User: What surface does this nanobody cover on its target, a DUF1905 domain-containing protein from Flavobacteriales?

Target: MNLKKRGSIKYEFTTKMWQSSGKGGWYFVSLPHKLAEEIRKNLKSEEEGWGRLKAKAQIGNSEWETAIWFDSKHETYLLPLKAEIRKKEKLETGKDIQTILWI

Starting nanobody: QVQLQESGGGLVQAGGSLRLSCTTSGFTFDDIDMSWFRQAPGEEREFVGRIRWFIDSTRYADSVKGRFTISRDNAKNTFYLQMNSLKTEDTAVYYCAAAEVVSFPPYWGQGTQVTVSS

The predicted pose of the binder on its target:
């Protein structure tokens, strides 16, 4: 049986950045539901209790280690976008952002 | 540099209340995902509750809903677990664990013992 290492599976998607109404005013992209279902099916046991998965993310020329967060209300994962990345890549709320994740 | 310290555990009669504290340092407090876990002897560590202040989200395990409440005091960089209507089944070591929004893995405290007598 061939088992893939964690962090070797590449996912690519394009969704819009949005800003949370929560404290701190964090910015996120949501994963498409189809992709989130696939990830959750395979990796839910690794997030149980926390709802977090380790990931490497890439947008444009920026690559960074991060976490994605399962949001049970909307049944998808959220990828936080820190200010450094948003500034460097000139990201804007409401515009499509092509994102790559390795999980 | 990053530290979590639980306190407030002790012995309490069934039906009573306790408040646990989790004091944090080395975090950006507004960016914290904080969870409480507990572990009884011979059992696996069990999720109790979580607050994700950065997206205004709180979740509790079914076994503690309505009895336990997580809150925070920004001036003291402290999270609380208010435990009411305690049962003997709540006897465990309680741990706080925290991560900043973009960080992995989380950090864990050392735990505080809660013992509920009948």
């Amino acid at each position: 049986m061939n088992l893939k290492k964690r962090g070797s599976i590449k996912y690519e998607f394009t969704t819009k950045m949005w800003q949370s109404s929560g404290k701190g005013g964090w910015y996120f992209v949501s994963l498409p539901h189809k992709l989130a279902e696939e990830i959750r099916k395979n990796l839910k046991s690794e997030e149980e209790g926390w709802g977090r998965l380790k990931a490497k993310a890439q947008i444009g020329n920026s690559e960074w280690e991060t976490a994605i967060w399962f949001d049970s209300k909307h049944e998808t994962y959220l990828l936080p976008l820190k200010a450094e990345i948003r500034k460097k890549e000139k990201l804007e709320t409401g515009k499509d952002i092509q994102t790559i994740l390795w999980i | 540099q990053v530290q979590l310290q639980e306190s407030g555990g002790g012995l309490v009669q069934a039906g009573g209340s306790l408040r646990l504290s989790c004091t944090t340092s080395g975090f950006t407090f507004d960016d914290i995902d904080m969870s409480w876990f507990r572990q009884a002897p011979g059992e696996e560590r069990e999720f109790v509750g979580r607050i994700r202040w950065f997206i205004d989200s709180t979740r509790y395990a079914d076994s503690v809903k309505g009895r336990f409440t997580i809150s925070r005091d920004n001036a003291k960089n402290t999270f609380y677990l208010q435990m009411n209507s305690l049962k003997t089944e709540d006897t465990a070591v309680y741990y706080c664990a925290a991560a900043e929004v973009v960080s992995f893995p989380p950090y864990w405290g050392q735990g505080t013992q809660v013992t509920v007598s009948s």

Advisor: It covers several strands and their neighboring loops. The target's W26, F28, W69, L78 and P80 offer a hydrophobic surface to binder F54, I55 and V101. A glycine-flanked target loop presents W50 to the binder's framework and CDRs, and its backbone to the binder's CDR2 arginines. Numbering is sequential along each chain, without an antibody scheme, and both chains have an R52. All structures and outcomes here are computed predictions about the interface, not measurements.

User: What does D33R do in CDR1?

Advisor: D33R sharply decreases predicted affinity. The aspartate lies against target W50 and W69, whereas the variant cannot be placed reliably on the target. A long, positive side chain may crowd these rings or repel the nearby target R52.

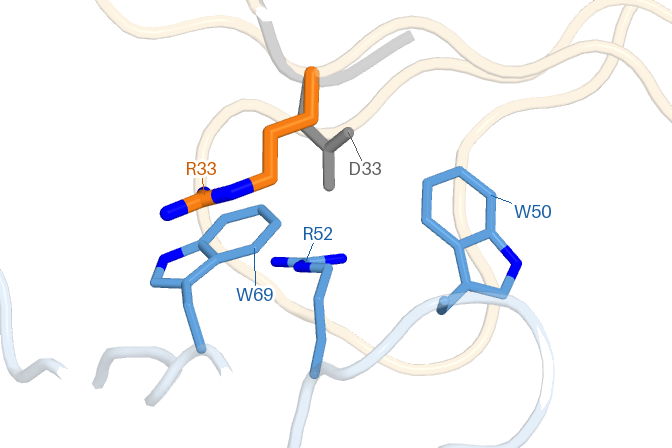
Binder change D33R is overlaid on the earlier pose, with the old side chain gray, the new one orange and target W50, R52 and W69 blue. Only one of the repeated predictions is pictured each time, with dashes for its possible hydrogen bonds; the text goes by what most predictions agree on, which may be fewer bonds.

User: And F104W in CDR3?

Advisor: F104W leaves predicted affinity about the same. Phenylalanine rests on target R52 and K54, and tryptophan also reaches E48, L53 and A67. However, binder R50 loses its hydrogen bond to the target G49 backbone, which may offset the wider contact. F104 stays.

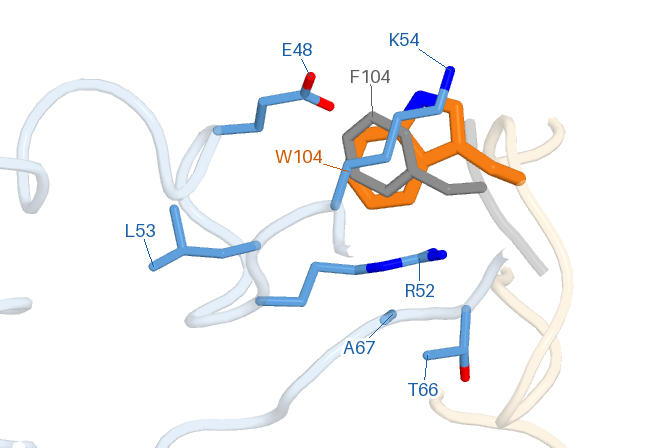
F104W is shown with target E48, R52, L53, K54 and A67.

User: What about R52Y in the binder's CDR2?

Advisor: R52Y is predicted to destabilize the complex greatly. The arginine hydrogen-bonds to the backbone of target W50, G51 and F70 while lying against W69. With tyrosine, no dependable arrangement emerges, plausibly because one hydroxyl cannot replace arginine's fan of hydrogen-bond donors.

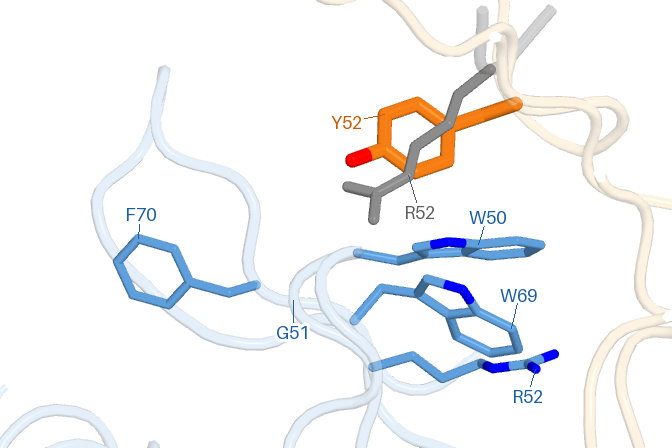
Binder R52Y is shown with target W50, G51, W69 and F70.

User: How does R52T compare?

Advisor: With R52T, predicted affinity decreases steeply from the starting design. The binding orientation is again uncertain, and threonine is probably too short to reach the same backbone groups. Both variants suggest that this site depends on arginine's reach and hydrogen bonding together.

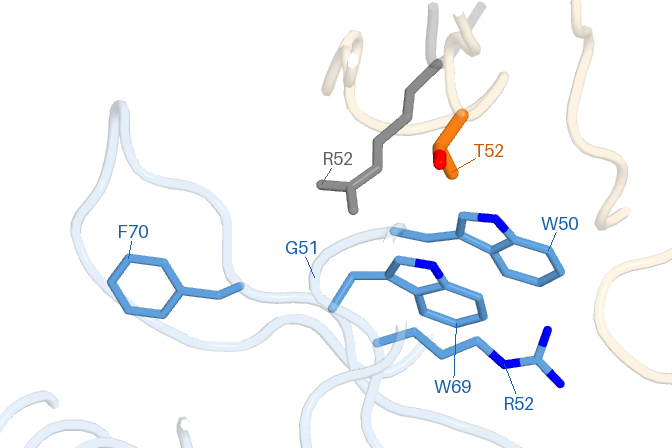
Binder R52T appears beside target W50, G51, W69 and F70.

User: What happens with E100A+V101I+P106S in CDR3?

Advisor: E100A+V101I+P106S is predicted to destabilize the complex severely. Beforehand, binder E100 only grazes target R52 and W69, while binder P106 rests on target W50. Binder V101 sits against target W26 and P80 and makes a backbone hydrogen bond with W69. The variant has no trustworthy placement, and the loss cannot be assigned to any single change.

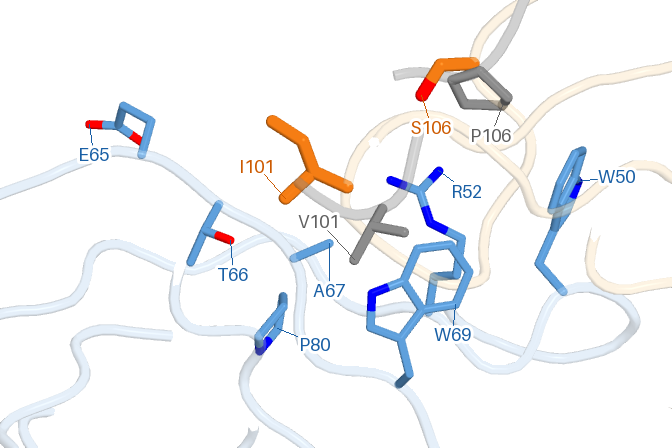
V101I+P106S is overlaid on the earlier pose, near target W50, R52, W69 and P80.

User: What does V102D do?

Advisor: V102D increases predicted affinity, giving the best design so far. Valine contacts target W26 and P80, and aspartate keeps only P80. Binder E100 gains a backbone hydrogen bond with target R52, although binder D33 and F104 lose some packing. The negative charge may suit nearby target K82, but no salt bridge is predicted.

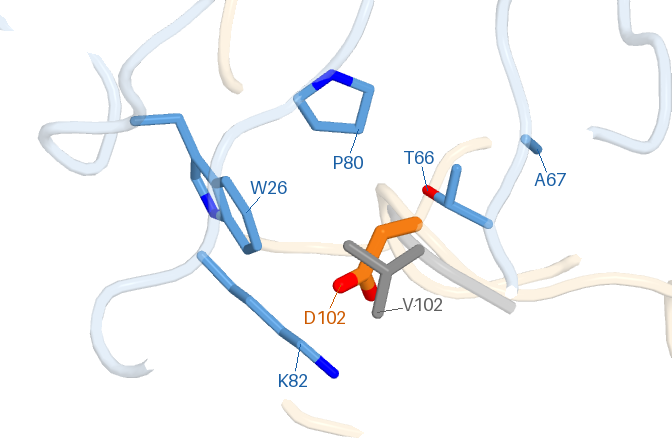
V102D is shown with target W26, T66, P80 and K82.

User: With D102 carried forward, what about P106L?

Advisor: P106L causes a large decrease in predicted affinity. Proline lies against target W50, and the leucine variant finds no convincing fit. Leucine may be too bulky beside that ring, or may alter the shape of CDR3.

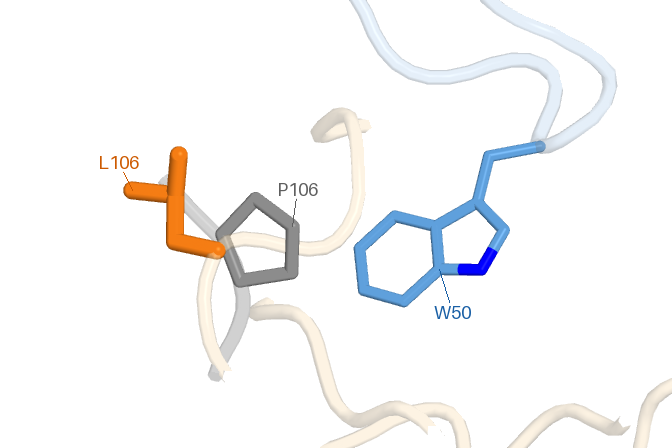
P106L is overlaid on the earlier pose beside target W50.

User: And R50I in CDR2?

Advisor: R50I is predicted to destabilize the complex strongly. Isoleucine touches target W50 but cannot reproduce arginine's hydrogen bond to its backbone. Binder R59 takes up bonding to that loop, yet binder D33 loses a salt bridge with target R52, and binder V101 loses contact with target W69. Hydrophobic contact seems a poor substitute for the polar arrangement here.

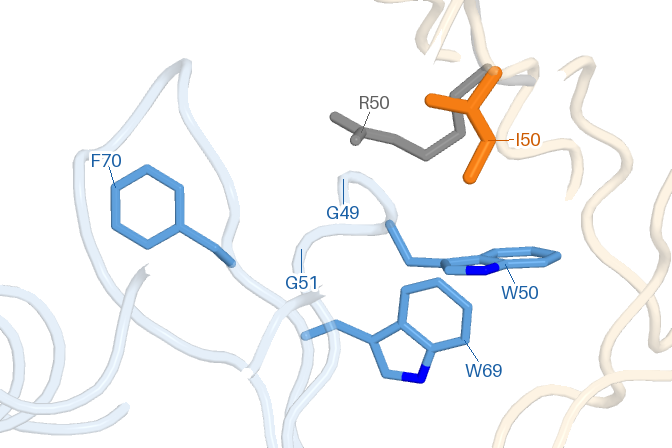
R50I appears with target G49, W50, G51 and W69.

User: What does P105D do in CDR3?

Advisor: P105D is predicted to stabilize the complex and joins V102D in the best design so far. Neither residue contacts the target consistently, so the effect is probably indirect, perhaps from freeing a backbone that proline constrains. New backbone hydrogen bonds link binder I55 with target K73 and binder F104 with target W50. Binder V101 also reaches target F28, while binder R52 loses its bond to target W50.

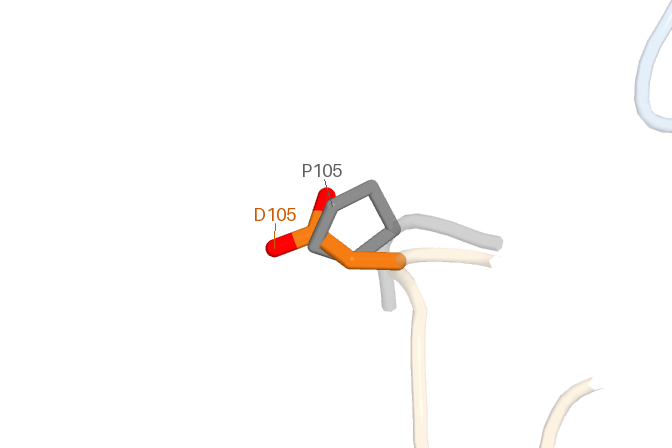
P105D is shown with no target residue close enough to draw.

User: How about S103F?

Advisor: Predicted affinity is essentially unchanged by S103F, so serine stays. Its backbone hydrogen bond with target R52 gives way to a ring that merely brushes target R52, A67 and W69. Other contacts are traded too: binder D33 gains target W69 but loses its salt bridge. The extra bulk appears to find little to rest on.

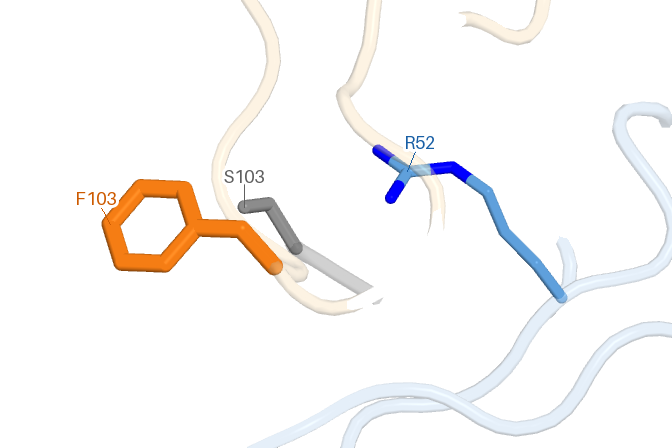
S103F is shown beside target R52.

User: What happens with D31T in CDR1?

Advisor: D31T decreases predicted affinity. Aspartate both touches target W26 and hydrogen-bonds to it, whereas threonine only touches it. The missing bond is the likely cost, since a carboxylate is a good acceptor for tryptophan's ring NH.

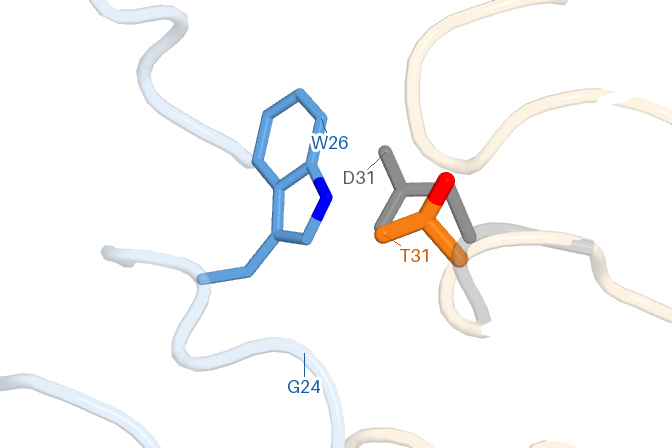
D31T appears with target G24 and W26.

User: And F54Y in CDR2?

Advisor: F54Y is predicted to destabilize the complex. Both residues lie against target F28 and W69 and make a backbone hydrogen bond with S20, so the contacts do not explain the difference. One possibility is that the added hydroxyl is costly to bury among aromatic rings.

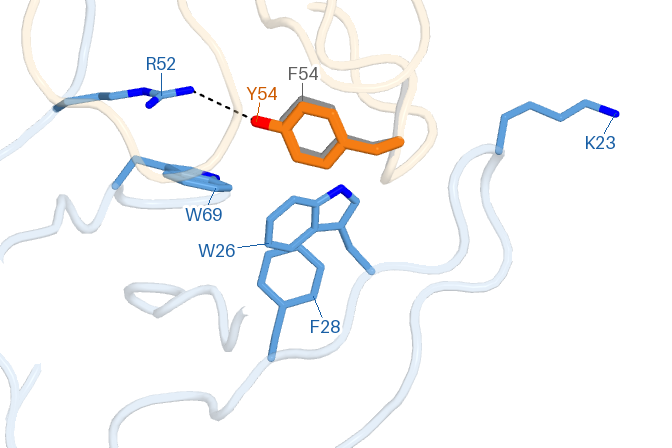
F54Y is shown among target K23, W26, F28 and W69.

User: What about its neighbor, with I55M?

Advisor: Predicted affinity decreases with I55M. Isoleucine contacts target F28 and W69 and makes a backbone hydrogen bond with K73. Methionine exchanges these for target L78, and binder D33 loses packing against target R52. A compact, branched side chain may fit this aromatic patch better than a flexible one.

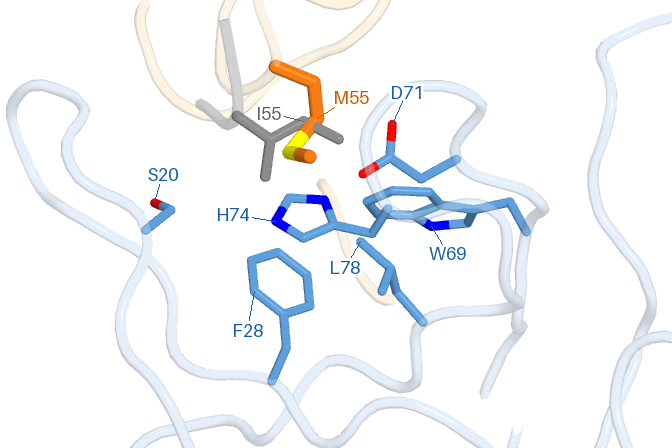
I55M is shown with target F28, W69 and L78.

User: What does D33E+D56G+P106S do?

Advisor: D33E+D56G+P106S makes little difference to predicted affinity and is not kept. Binder position 33 trades its salt bridge with target R52 for packing against W69. Position 56 skims the target either way, and position 106 gives up target W50. Binder D30 and W53 gain contacts with target K23, while binder R50 loses its bonds to the target backbone. These gains and losses may cancel.

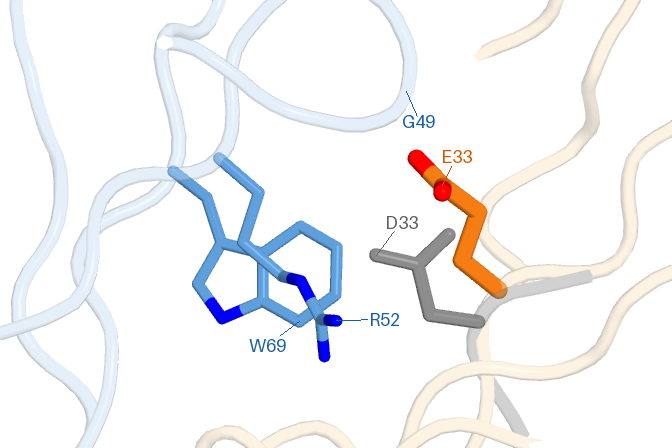
D33E appears with target G49, R52 and W69.

User: How does R50K fare?

Advisor: R50K decreases predicted affinity despite preserving the charge. Arginine bonds to the backbone of target G49 and W50, whereas lysine bonds to E47 and G49. Binder I55 also loses its contacts with target F28 and K73. Taken with R50I, this suggests that arginine's shape matters as well as its charge.

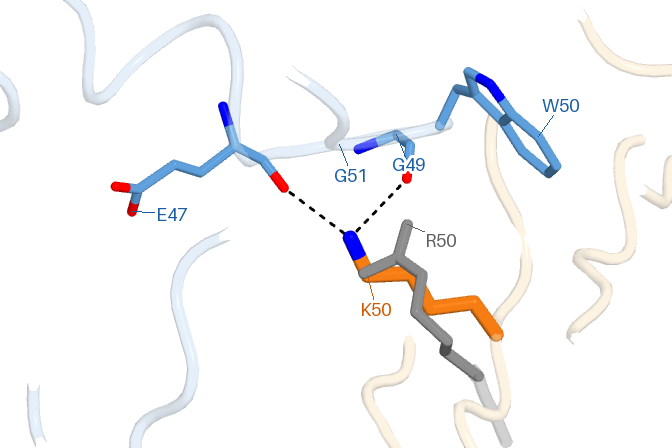
R50K is shown with target E47, G49, W50 and G51.

User: What about D33E+E100P+P106S?

Advisor: D33E+E100P+P106S increases predicted affinity, and all three changes enter the best design so far. Binder E33 rests on target W69 in place of the salt bridge, and P100 lacks the earlier backbone bond with target R52. Binder S106 hydrogen-bonds to target E48 and R52 instead of lying on W50, which binder F47 now contacts. Again, binder D30 and W53 engage target K23 while binder R50 loses its backbone bonds.

Proline at 100 may favor a useful CDR3 shape. However, this variant differs from D33E+D56G+P106S at both 56 and 100, so no single change can take the credit.

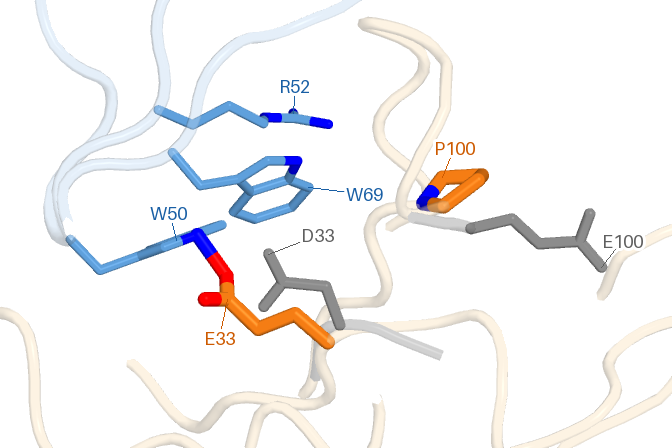
D33E+E100P is shown with target W50, R52 and W69.

User: On that background, what does D102L do?

Advisor: D102L is predicted to destabilize the complex. Here aspartate touches target W26 and makes a backbone hydrogen bond with T66. Leucine loses that bond while contacting target W26, P80 and K82, and even added contacts from binder D30 and W108 do not compensate. Aspartate outranks both valine and leucine, suggesting that this spot near a lysine prefers an acidic side chain.

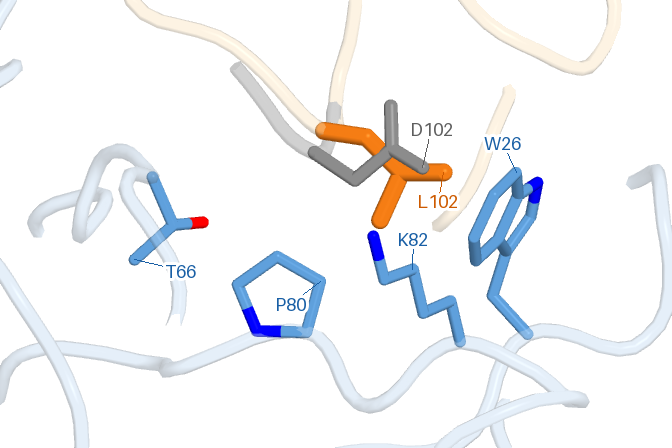
D102L appears with target W26, T66, P80 and K82.

User: And S35I in CDR1?

Advisor: With S35I, predicted affinity increases, and the change is kept. Serine makes no lasting target contact, but isoleucine reaches target W50, as binder A97 and A99 now do. Binder R52 gains a bond to the target G51 backbone, although binder F47 leaves target W50 and binder S106 loses its hydrogen bonds. Isoleucine probably fills space beside the tryptophan, enclosing it more snugly.

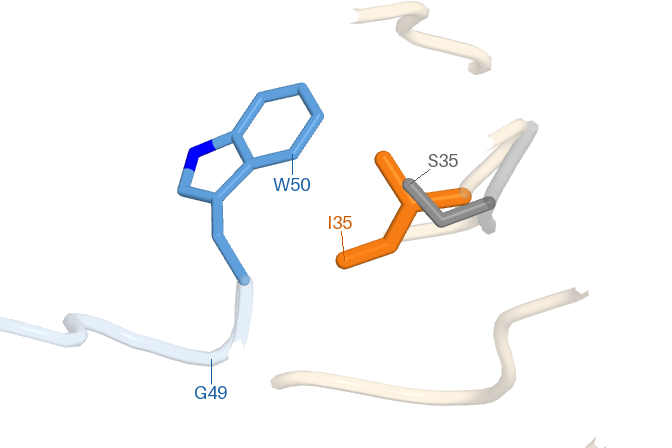
S35I is shown beside target G49 and W50.

User: Which design ranks highest overall?

Advisor: The design carrying D33E+S35I+E100P+V102D+P105D+P106S does, with a large increase in predicted affinity over the start and a confidently modelled interface.

Its sequence is: QVQLQESGGGLVQAGGSLRLSCTTSGFTFDDIEMIWFRQAPGEEREFVGRIRWFIDSTRYADSVKGRFTISRDNAKNTFYLQMNSLKTEDTAVYYCAAAPVDSFDSYWGQGTQVTVSS

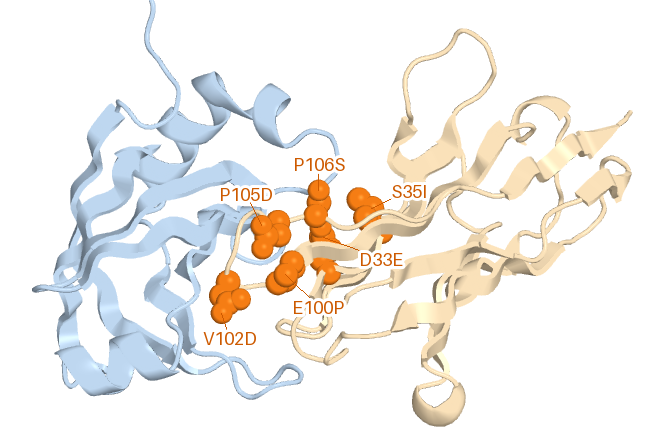
The whole complex shows the target in pale blue and the binder in pale orange, with side chains that differ from the start as orange spheres.

User: What does this target want from a binder?

Advisor: The predictions favor a close-fitting, largely hydrophobic pocket around target W50, lined by binder I35, F37, A97, A99 and W108, with E33, R50 and S106 alongside. They favor arginine at binder 52, bonding to the backbone of target W50, G51 and F70, and arginine over lysine or isoleucine at binder 50.

Across target W26, F28, W69, L78 and P80, they favor the nonpolar side chains of binder F54, I55 and V101. Beside target W26, they prefer aspartate at binder 31, as a hydrogen-bond acceptor, and at 102. Aspartate also outranks proline at binder 105, possibly through loop shape.

They argue against arginine at binder 33, leucine at 102 or 106, tyrosine at 54 and methionine at 55. Larger aromatic side chains at 103 and 104 bring no predicted gain, so added bulk looks most useful where it fills a gap, as it appears to beside target W50.